Designing a minibinder against a Streptomyces lytic polysaccharide monooxygenase

An exposed β-strand poses a double chemical problem: its backbone offers hydrogen bonds that demand precise alignment, while its side chains present a mixture of greasy and polar surfaces. Here the strand belongs to a lytic polysaccharide monooxygenase from an unclassified Streptomyces, and its partner is a 74-residue minibinder. All structures and effects on binding are computed, not measured.

The target sequence, possibly one domain of the protein: MAQAVDGDQWTCHHASSASPNDKGGRDSYVTHMNPDNGDRAGMTFTASSEKVLQWNDSKDNVDFYANFYSGTKIVLTWHWNMEGREKDKTYDFDRPEGQKVQLEVTHWQPSKGGCMDKGGVT

The starting binder: MIRFTENFIQYTIPVKSDEAFERIRRIVIEVLGKSDIQFLLERTPDGVTITVEDDEFARAIMSDDLERRLEEAA

Computed backbone of the complex, before any changes:
């Protein structure tokens, strides 16, 4: 059986759950990880504060997107590129209650793929 | 609240339909996103607002050609 080689797709770990501190809100996270060496990057949305944390504990550049929905329609798109091992960043989004939140982290190399969670709610 | 530095570029384009907004969003992601430009795109009652940090690279990408392309998509 052939072994995976450097450059294989990173793995995607994500989840969302009811927020303990915000009735109706849902927290969300994504982590996109290189299984070979443990390099990783991710995002977290916390509904009670409406903050998005983004972080990059890898040597590689990654792209972050956050999309907010009113019903089925996107009403805000946020994009940030983080260089490898850049300091964590937190952004406050002042959104109406009940908007769905989609988080996405992608590696700059397409072969590594990306990671997405669609379960956040403001 | 999201805060850019005092030096930012903001463009507002009138948009009357969801389809036009999505066309503009796709162009912004294609051009600004793939160029690693930090941006905020927001649908407002009067249209769409695109905010980017103001620097020489962002200004070069936000050329008259891109602005025309965005206006045509609206």
């Amino acid at each position: 059986m052939a072994q995976a080689v450097d450059g294989d797709q990173w793995t995607c770990h994500h989840a969302s759950s009811a927020s303990p501190n915000d009735k109706g809100g849902r927290d969300s996270y994504v982590t996109h990880m290189n299984p070979d060496n443990g390099d990783r990057a991710g995002m977290t949305f916390t509904a009670s504060s409406e903050k998005v944390l983004q972080w990059n504990d890898s040597k590689d550049n990654v792209d972050f997107y956050a999309n907010f929905y009113s019903g089925t329609k996107i009403v805000l798109t946020w994009h940030w590129n983080m260089e490898g091992r850049e300091k964590d960043k937190t952004y406050d989004f002042d959104r109406p209650e009940g908007q769905k939140v989609q988080l996405e982290v992608t590696h700059w190399q397409p072969s590594k793929g990306g990671c997405m969670d669609k379960g956040g709610v403001t | 609240m999201i805060r850019f530095t005092e030096n930012f570029i903001q463009y507002t384009i009138p948009v009357k339909s969801d389809e036009a907004f999505e066309r503009i969003r796709r162009i912004v992601i294609e051009v600004l996103g793939k160029s690693d430009i930090q941006f905020l795109l927001e649908r407002t009652p009067d249209g769409v607002t695109i905010t980017v940090e103001d620097d020489e690279f962002a200004r070069a990408i936000m050329s008259d050609d891109l602005e025309r392309r965005l206006e045509e998509a609206a």

Every target residue discussed here is numbered above 60, and every binder residue below. In the starting model, the binder's second strand pairs with the target, with F39, L41 and R43 making backbone hydrogen bonds to H79, T77 and V75. Between them, L40 and E42 lie against target L76, with L40 also reaching W78 and E42 reaching R95. The binder's second helix covers target Y65, K73 and I74. This design is the first running best.

Trial 1 combines E22→M and G33→Y in the second helix with F39→T in the pairing strand, and is predicted to render the binder far less potent. E22 and G33 only graze the target beforehand, whereas F39 rests on its T77 and H79. The variant has no reliable docked structure, so the damage cannot be traced to any one replacement.

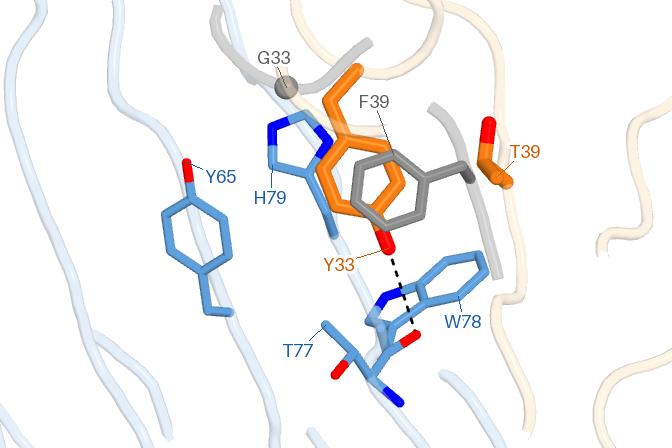
G33→Y and F39→T near target Y65, T77 and H79, with old side chains gray, new ones orange and target residues blue. Each close-up shows one of several predicted models, with close polar atoms joined by dashes; only those that persist from model to model count as bonds in the text.

In trial 2, D18→E, F21→I and F39→T are predicted to leave a poorer binder than the running best. The binder docks differently: helix positions 18 and 21 leave target K73 and I74 for W80, and the acid at 18 trades a salt bridge for proximity to the like-charged E86. T39 pairs with V75 and T77 instead of H79. The original side chains may therefore help set the strand's register.

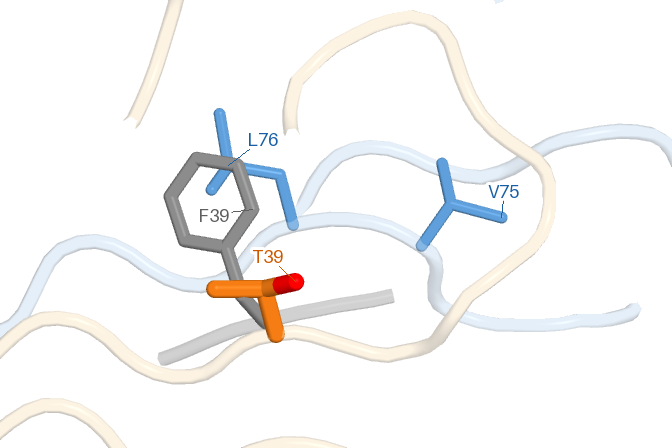
F39→T beside target V75 and L76, with the old binder laid onto the new pose.

With D36→G in trial 3, in the loop before the pairing strand, predicted binding rises. The aspartate touches target N81 but sits close to D63, another acid; glycine only brushes H79, N81 and W108. Relief of that repulsion is a likely reason, and a more flexible turn may help too. This becomes the running best.

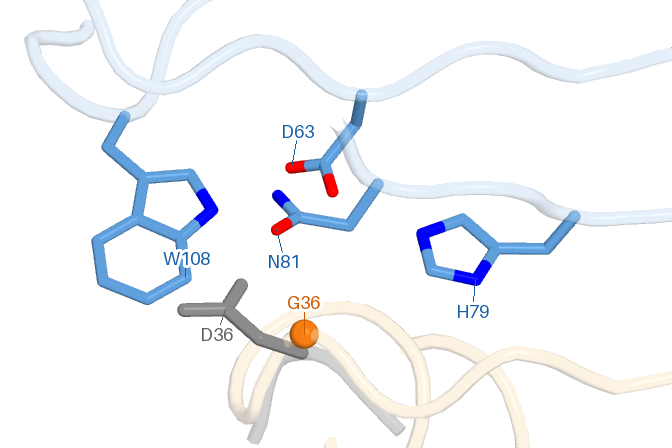
D36→G among target D63, H79, N81 and W108.

Trial 4 puts L41→Q and E42→W into the pairing strand, and is expected to make binding much weaker. In the running best, L41 bonds to the backbone of target T77, and E42 lies on L76 while forming a salt bridge with R95. Tryptophan cannot supply that charge, and glutamine makes a greasy position polar. Either could matter, since no dependable complex emerges.

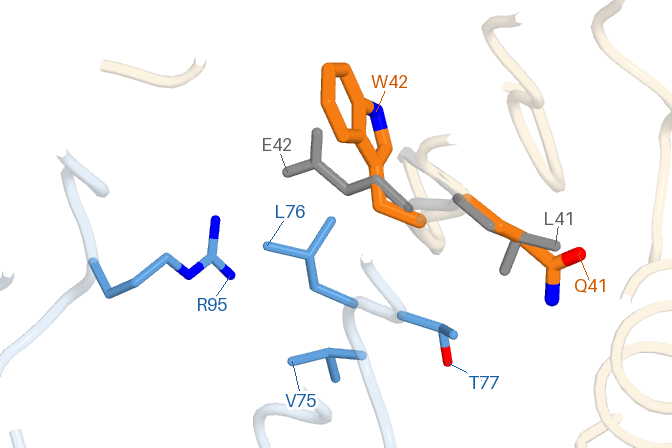
L41→Q and E42→W opposite target V75, L76, T77 and R95.

Against the running best, trial 5's loop replacement G36→T is predicted to give a poorer binder. Threonine settles against target W108, as does binder K34, and the backbone of G33 gains hydrogen bonds to Y65 and H79, but F39 loses its contact with T77. Added contacts need not mean improvement: a β-branched residue may bend this loop less favorably than glycine does.

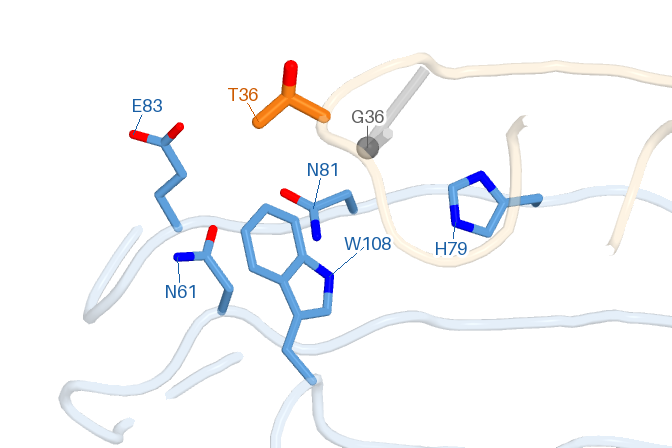
G36→T near target H79, N81 and W108.

Given I2→D in the first helix and F57→K in the third, computed binding rises in trial 6. I2 had been lying on target Y91 and F93; the aspartate makes no lasting contact, and binder F4 now meets Y91. Position 57 has no stable contact with the target either way. The contacts do not clearly explain the gain, and both replacements are carried forward.

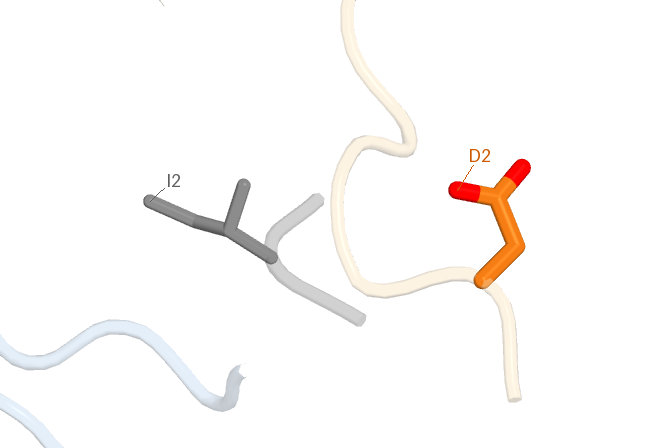
I2→D with the old binder laid onto the new pose and no target residue close enough to draw.

Trial 7, L40→R in the pairing strand, is predicted to render the binder less potent. Arginine still reaches target L76 and W78, as leucine does, but brings a positive charge near R95, and binder F4 comes off Y91. Its aliphatic stem can apparently mimic some of leucine's packing, while its charged tip probably suits this patch poorly.

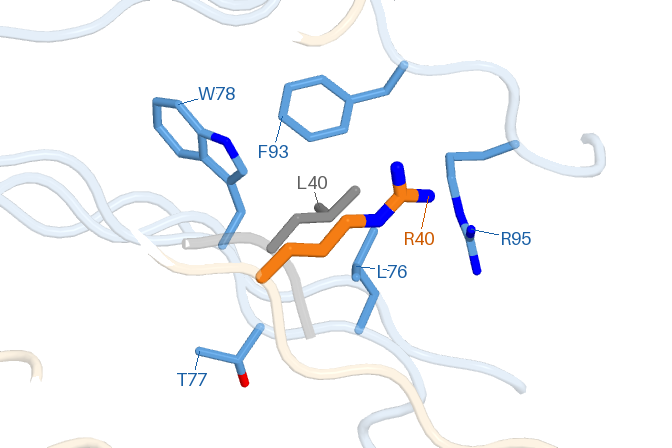
L40→R beside target L76, W78, F93 and R95.

In trial 8, the strand replacements F39→L, L41→D and R43→H are expected to leave a far poorer binder. The backbone bonds to target H79, T77 and V75 all survive, as does packing on H79 and V75, so the contacts offer little explanation. Aspartate's low preference for β-strands is one possible cost, though this trial does not isolate it.

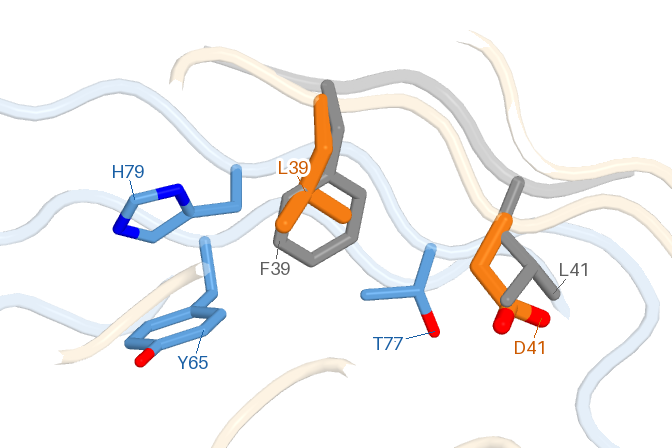
F39→L and L41→D opposite target Y65, T77 and H79.

With F21→V in the second helix and E53→Q in the third strand, modelled binding drops sharply in trial 9. The short valine loses phenylalanine's contact with target I74, and glutamine only skims W80, where glutamate had rested. Binder F4 also leaves Y91. Support seems to weaken on both flanks of the paired strand at once.

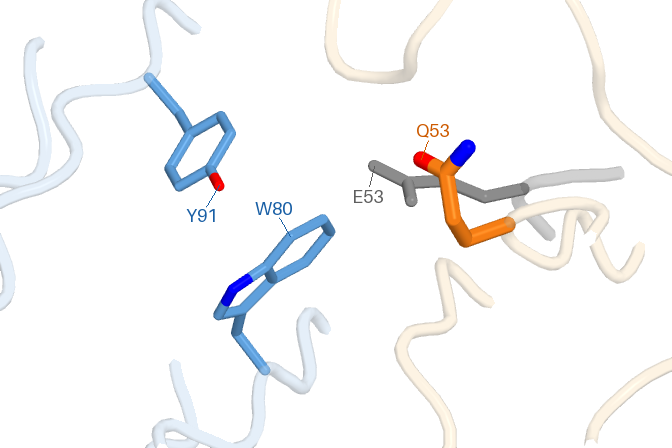
E53→Q near target W80 and Y91.

Trial 10 joins F21→E with L41→F and E42→W, and is predicted to make the binder far less potent. E21 exchanges packing on target I74 for a salt bridge with K73, but binder R43 now also crowds that lysine. F41 keeps the backbone bond to T77, although F39 slips off that residue. W42 stays on L76 without the salt bridge to R95. The new ion pair apparently cannot offset these changes.

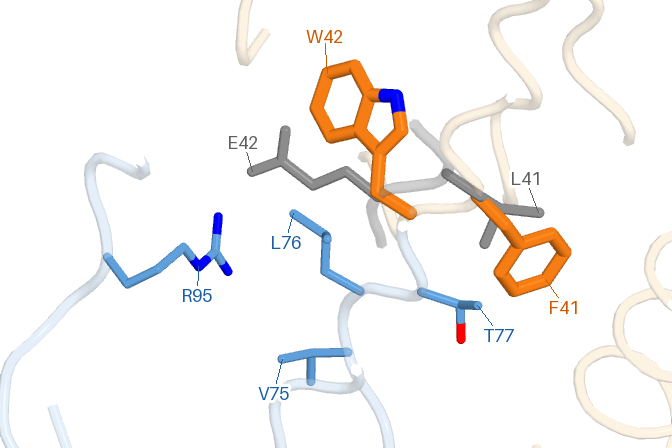
L41→F and E42→W beside target V75, L76, T77 and R95.

In trial 11, G33→S at the end of the second helix and I37→S in the following loop are predicted to leave a poorer binder. S33 gains a hydrogen bond to target Y65 and touches H79, S37 keeps the backbone bond to H79, and F39 loses T77. Removing isoleucine might loosen the binder's own packing, but the interface alone does not settle the cause.

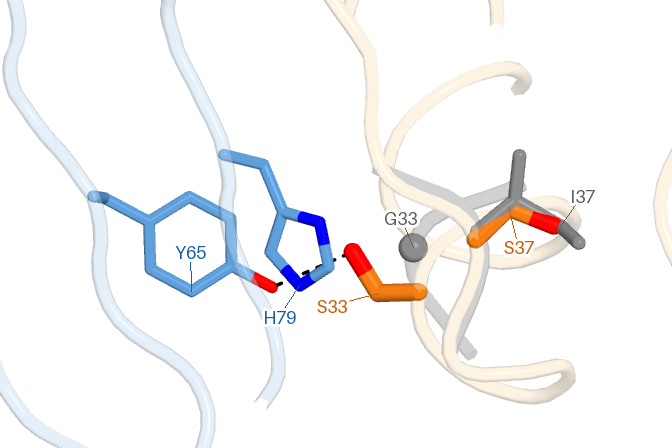
G33→S and I37→S near target Y65 and H79.

Given R25→L, L40→F and E53→R in trial 12, computed binding falls steeply. Beforehand, helix residue R25 hydrogen-bonds to target N67 and T77, L40 covers L76 and W78, and E53 lies on W80. The replacements remove a hydrogen-bond donor, enlarge a packed side chain and reverse a charge. With no trustworthy placement of the variant, these effects cannot be separated.

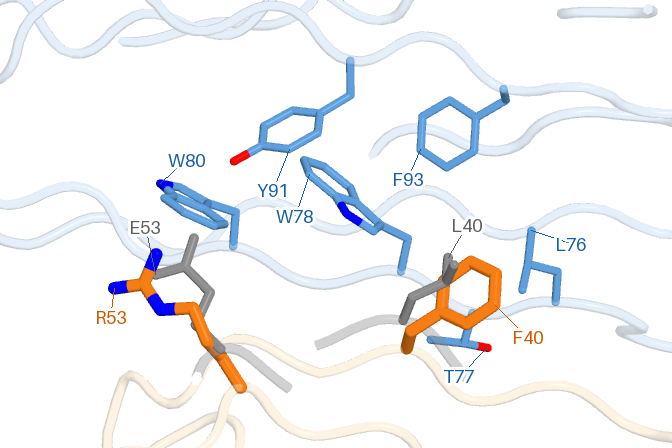
L40→F and E53→R near target L76, W78, W80 and Y91.

Trial 13, Q38→P just before the pairing strand, is expected to leave the binder about equally potent. Proline keeps the contact with target W80 but gives up glutamine's packing and hydrogen bond at N81. Binder F39 gains Y65 while F4 loses Y91. The N81 bond thus looks dispensable, or at least replaceable. The running best retains Q38.

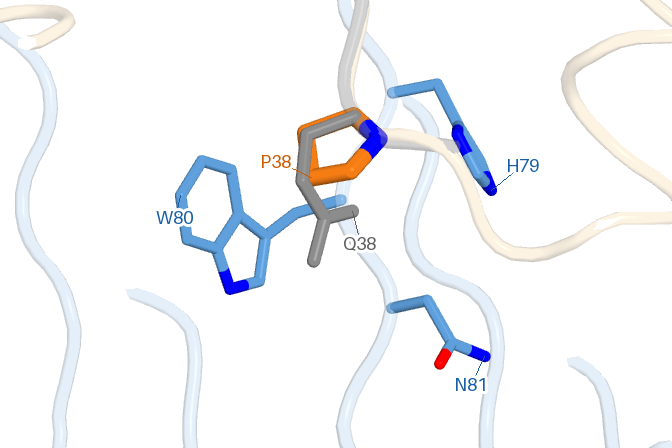
Q38→P beside target H79, W80 and N81.

In trial 14, the consecutive replacements Q38→Y, F39→Q and L40→N are predicted to give a far poorer binder. The original stretch contacts the target from L76 through N81, whereas the variant finds no convincing position. Exchanging hydrophobic strand residues for amides plausibly removes packing that shelters the backbone bonds, although the tyrosine may contribute.

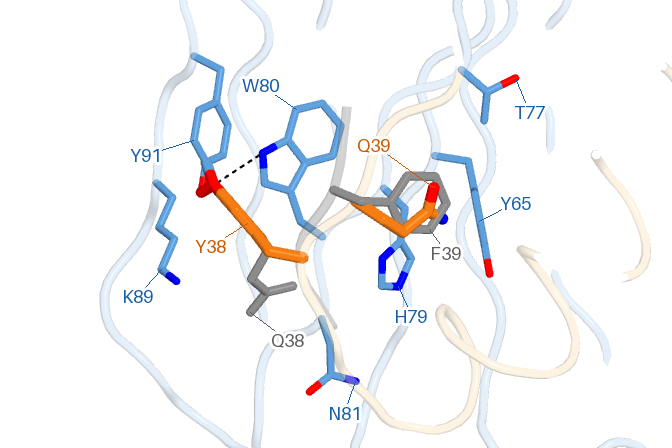
Q38→Y and F39→Q near target T77, H79, W80 and N81.

With F4→K in the first helix, predicted binding stays about level in trial 15. Phenylalanine lies on target Y91, and lysine finds no lasting partner. That aromatic contact seems to contribute little, which cautions against blaming earlier declines on its loss. F4 stays in the running best.

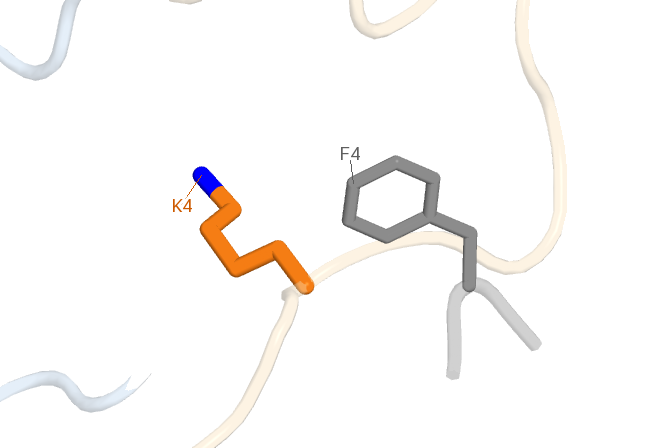
F4→K with the old binder laid onto the new pose and no target residue near enough to draw.

Trial 16 combines Q10→I, G33→A and L41→V, and is predicted to render the binder more potent. Position 10, in the first strand, makes no stable target contact before or after. Alanine rests on target H79, which glycine only grazed, and valine adds packing on T77 to the existing backbone bond. Binder F21 gains V75, R25 packs against T77 and L40 reaches Y91, while the contacts of R25 with N67, I29 with Y65 and F39 with T77 disappear. A small methyl group and a strand-favoring valine may allow a closer fit, though no replacement is tested alone. All three are carried forward.

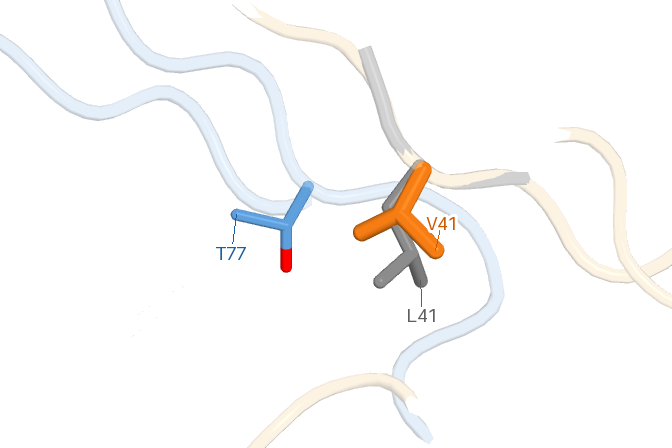
L41→V opposite target T77.

In trial 17, M1→L at the binder's terminus and L40→E are expected to leave a poorer binder. Neither residue at position 1 holds the target. Glutamate keeps L76 and W78 but loses Y91, and binder F21 leaves V75, although R3 gains contacts with D92 and F93. Taken with L40→R, this suggests that the hydrophobic patch disfavors either charge.

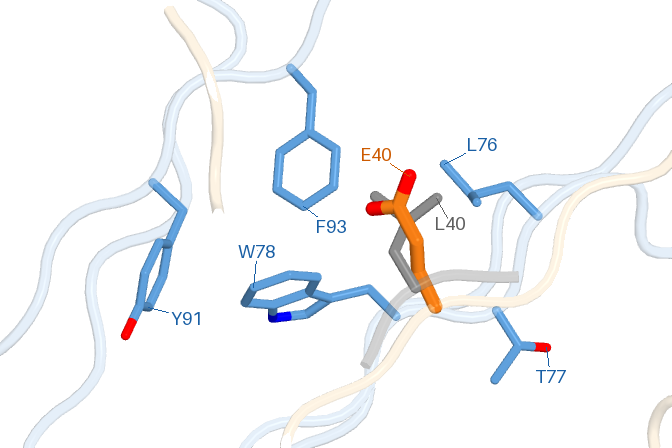
L40→E among target L76, W78, Y91 and F93.

Given R25→S and F39→V in trial 18, modelled binding drops sharply. R25 had stretched across target I74 and T77, hydrogen-bonding to the latter, and F39 had covered H79. Both new side chains are probably too short to do the same work, but the variant cannot be placed reliably enough to check.

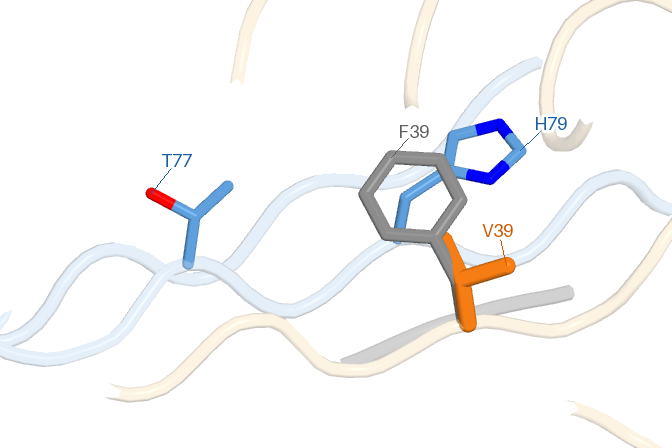
F39→V beside target T77 and H79.

The best design overall comes from trial 16 and is predicted to bind far better than the start. It carries I2→D, Q10→I, G33→A, D36→G, L41→V and F57→K, and its interface is modelled with confidence.

Its sequence: MDRFTENFIIYTIPVKSDEAFERIRRIVIEVLAKSGIQFLVERTPDGVTITVEDDEKARAIMSDDLERRLEEAA

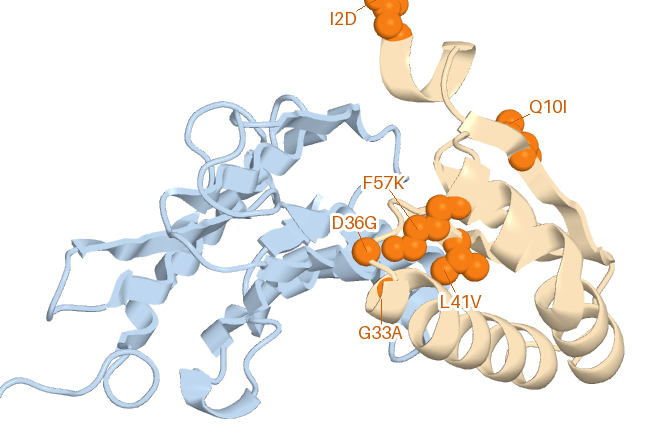
The whole final complex, with the target pale blue, the binder pale orange and side chains that differ from the start as orange spheres.

The predictions favor a binder whose residues 39 to 43 pair with target V75, T77 and H79, with suitable side chains around those backbone bonds. The clearest preference is for an uncharged, hydrophobic residue at 40, here leucine over L76, W78 and Y91. The best model also has phenylalanine at 39 against H79, compact valine at 41 against T77, and glutamate at 42 paired with R95. From the second helix, D18 meets K73, bulky F21 covers V75, long R25 bonds to T77 and small A33 touches H79. Evidence for these other positions comes from combined replacements, so it is less certain.

In the loop, the predictions favor glycine at 36 over either threonine or an acid beside target D63, while positions 4 and 38 each tolerate the replacement tried alone. They argue against charge at 40 and against combinations that shorten F21, R25 or F39 or remove the acid at 42. Keeping the backbone hydrogen bonds is not enough, since several variants retain them and are still predicted to bind more weakly.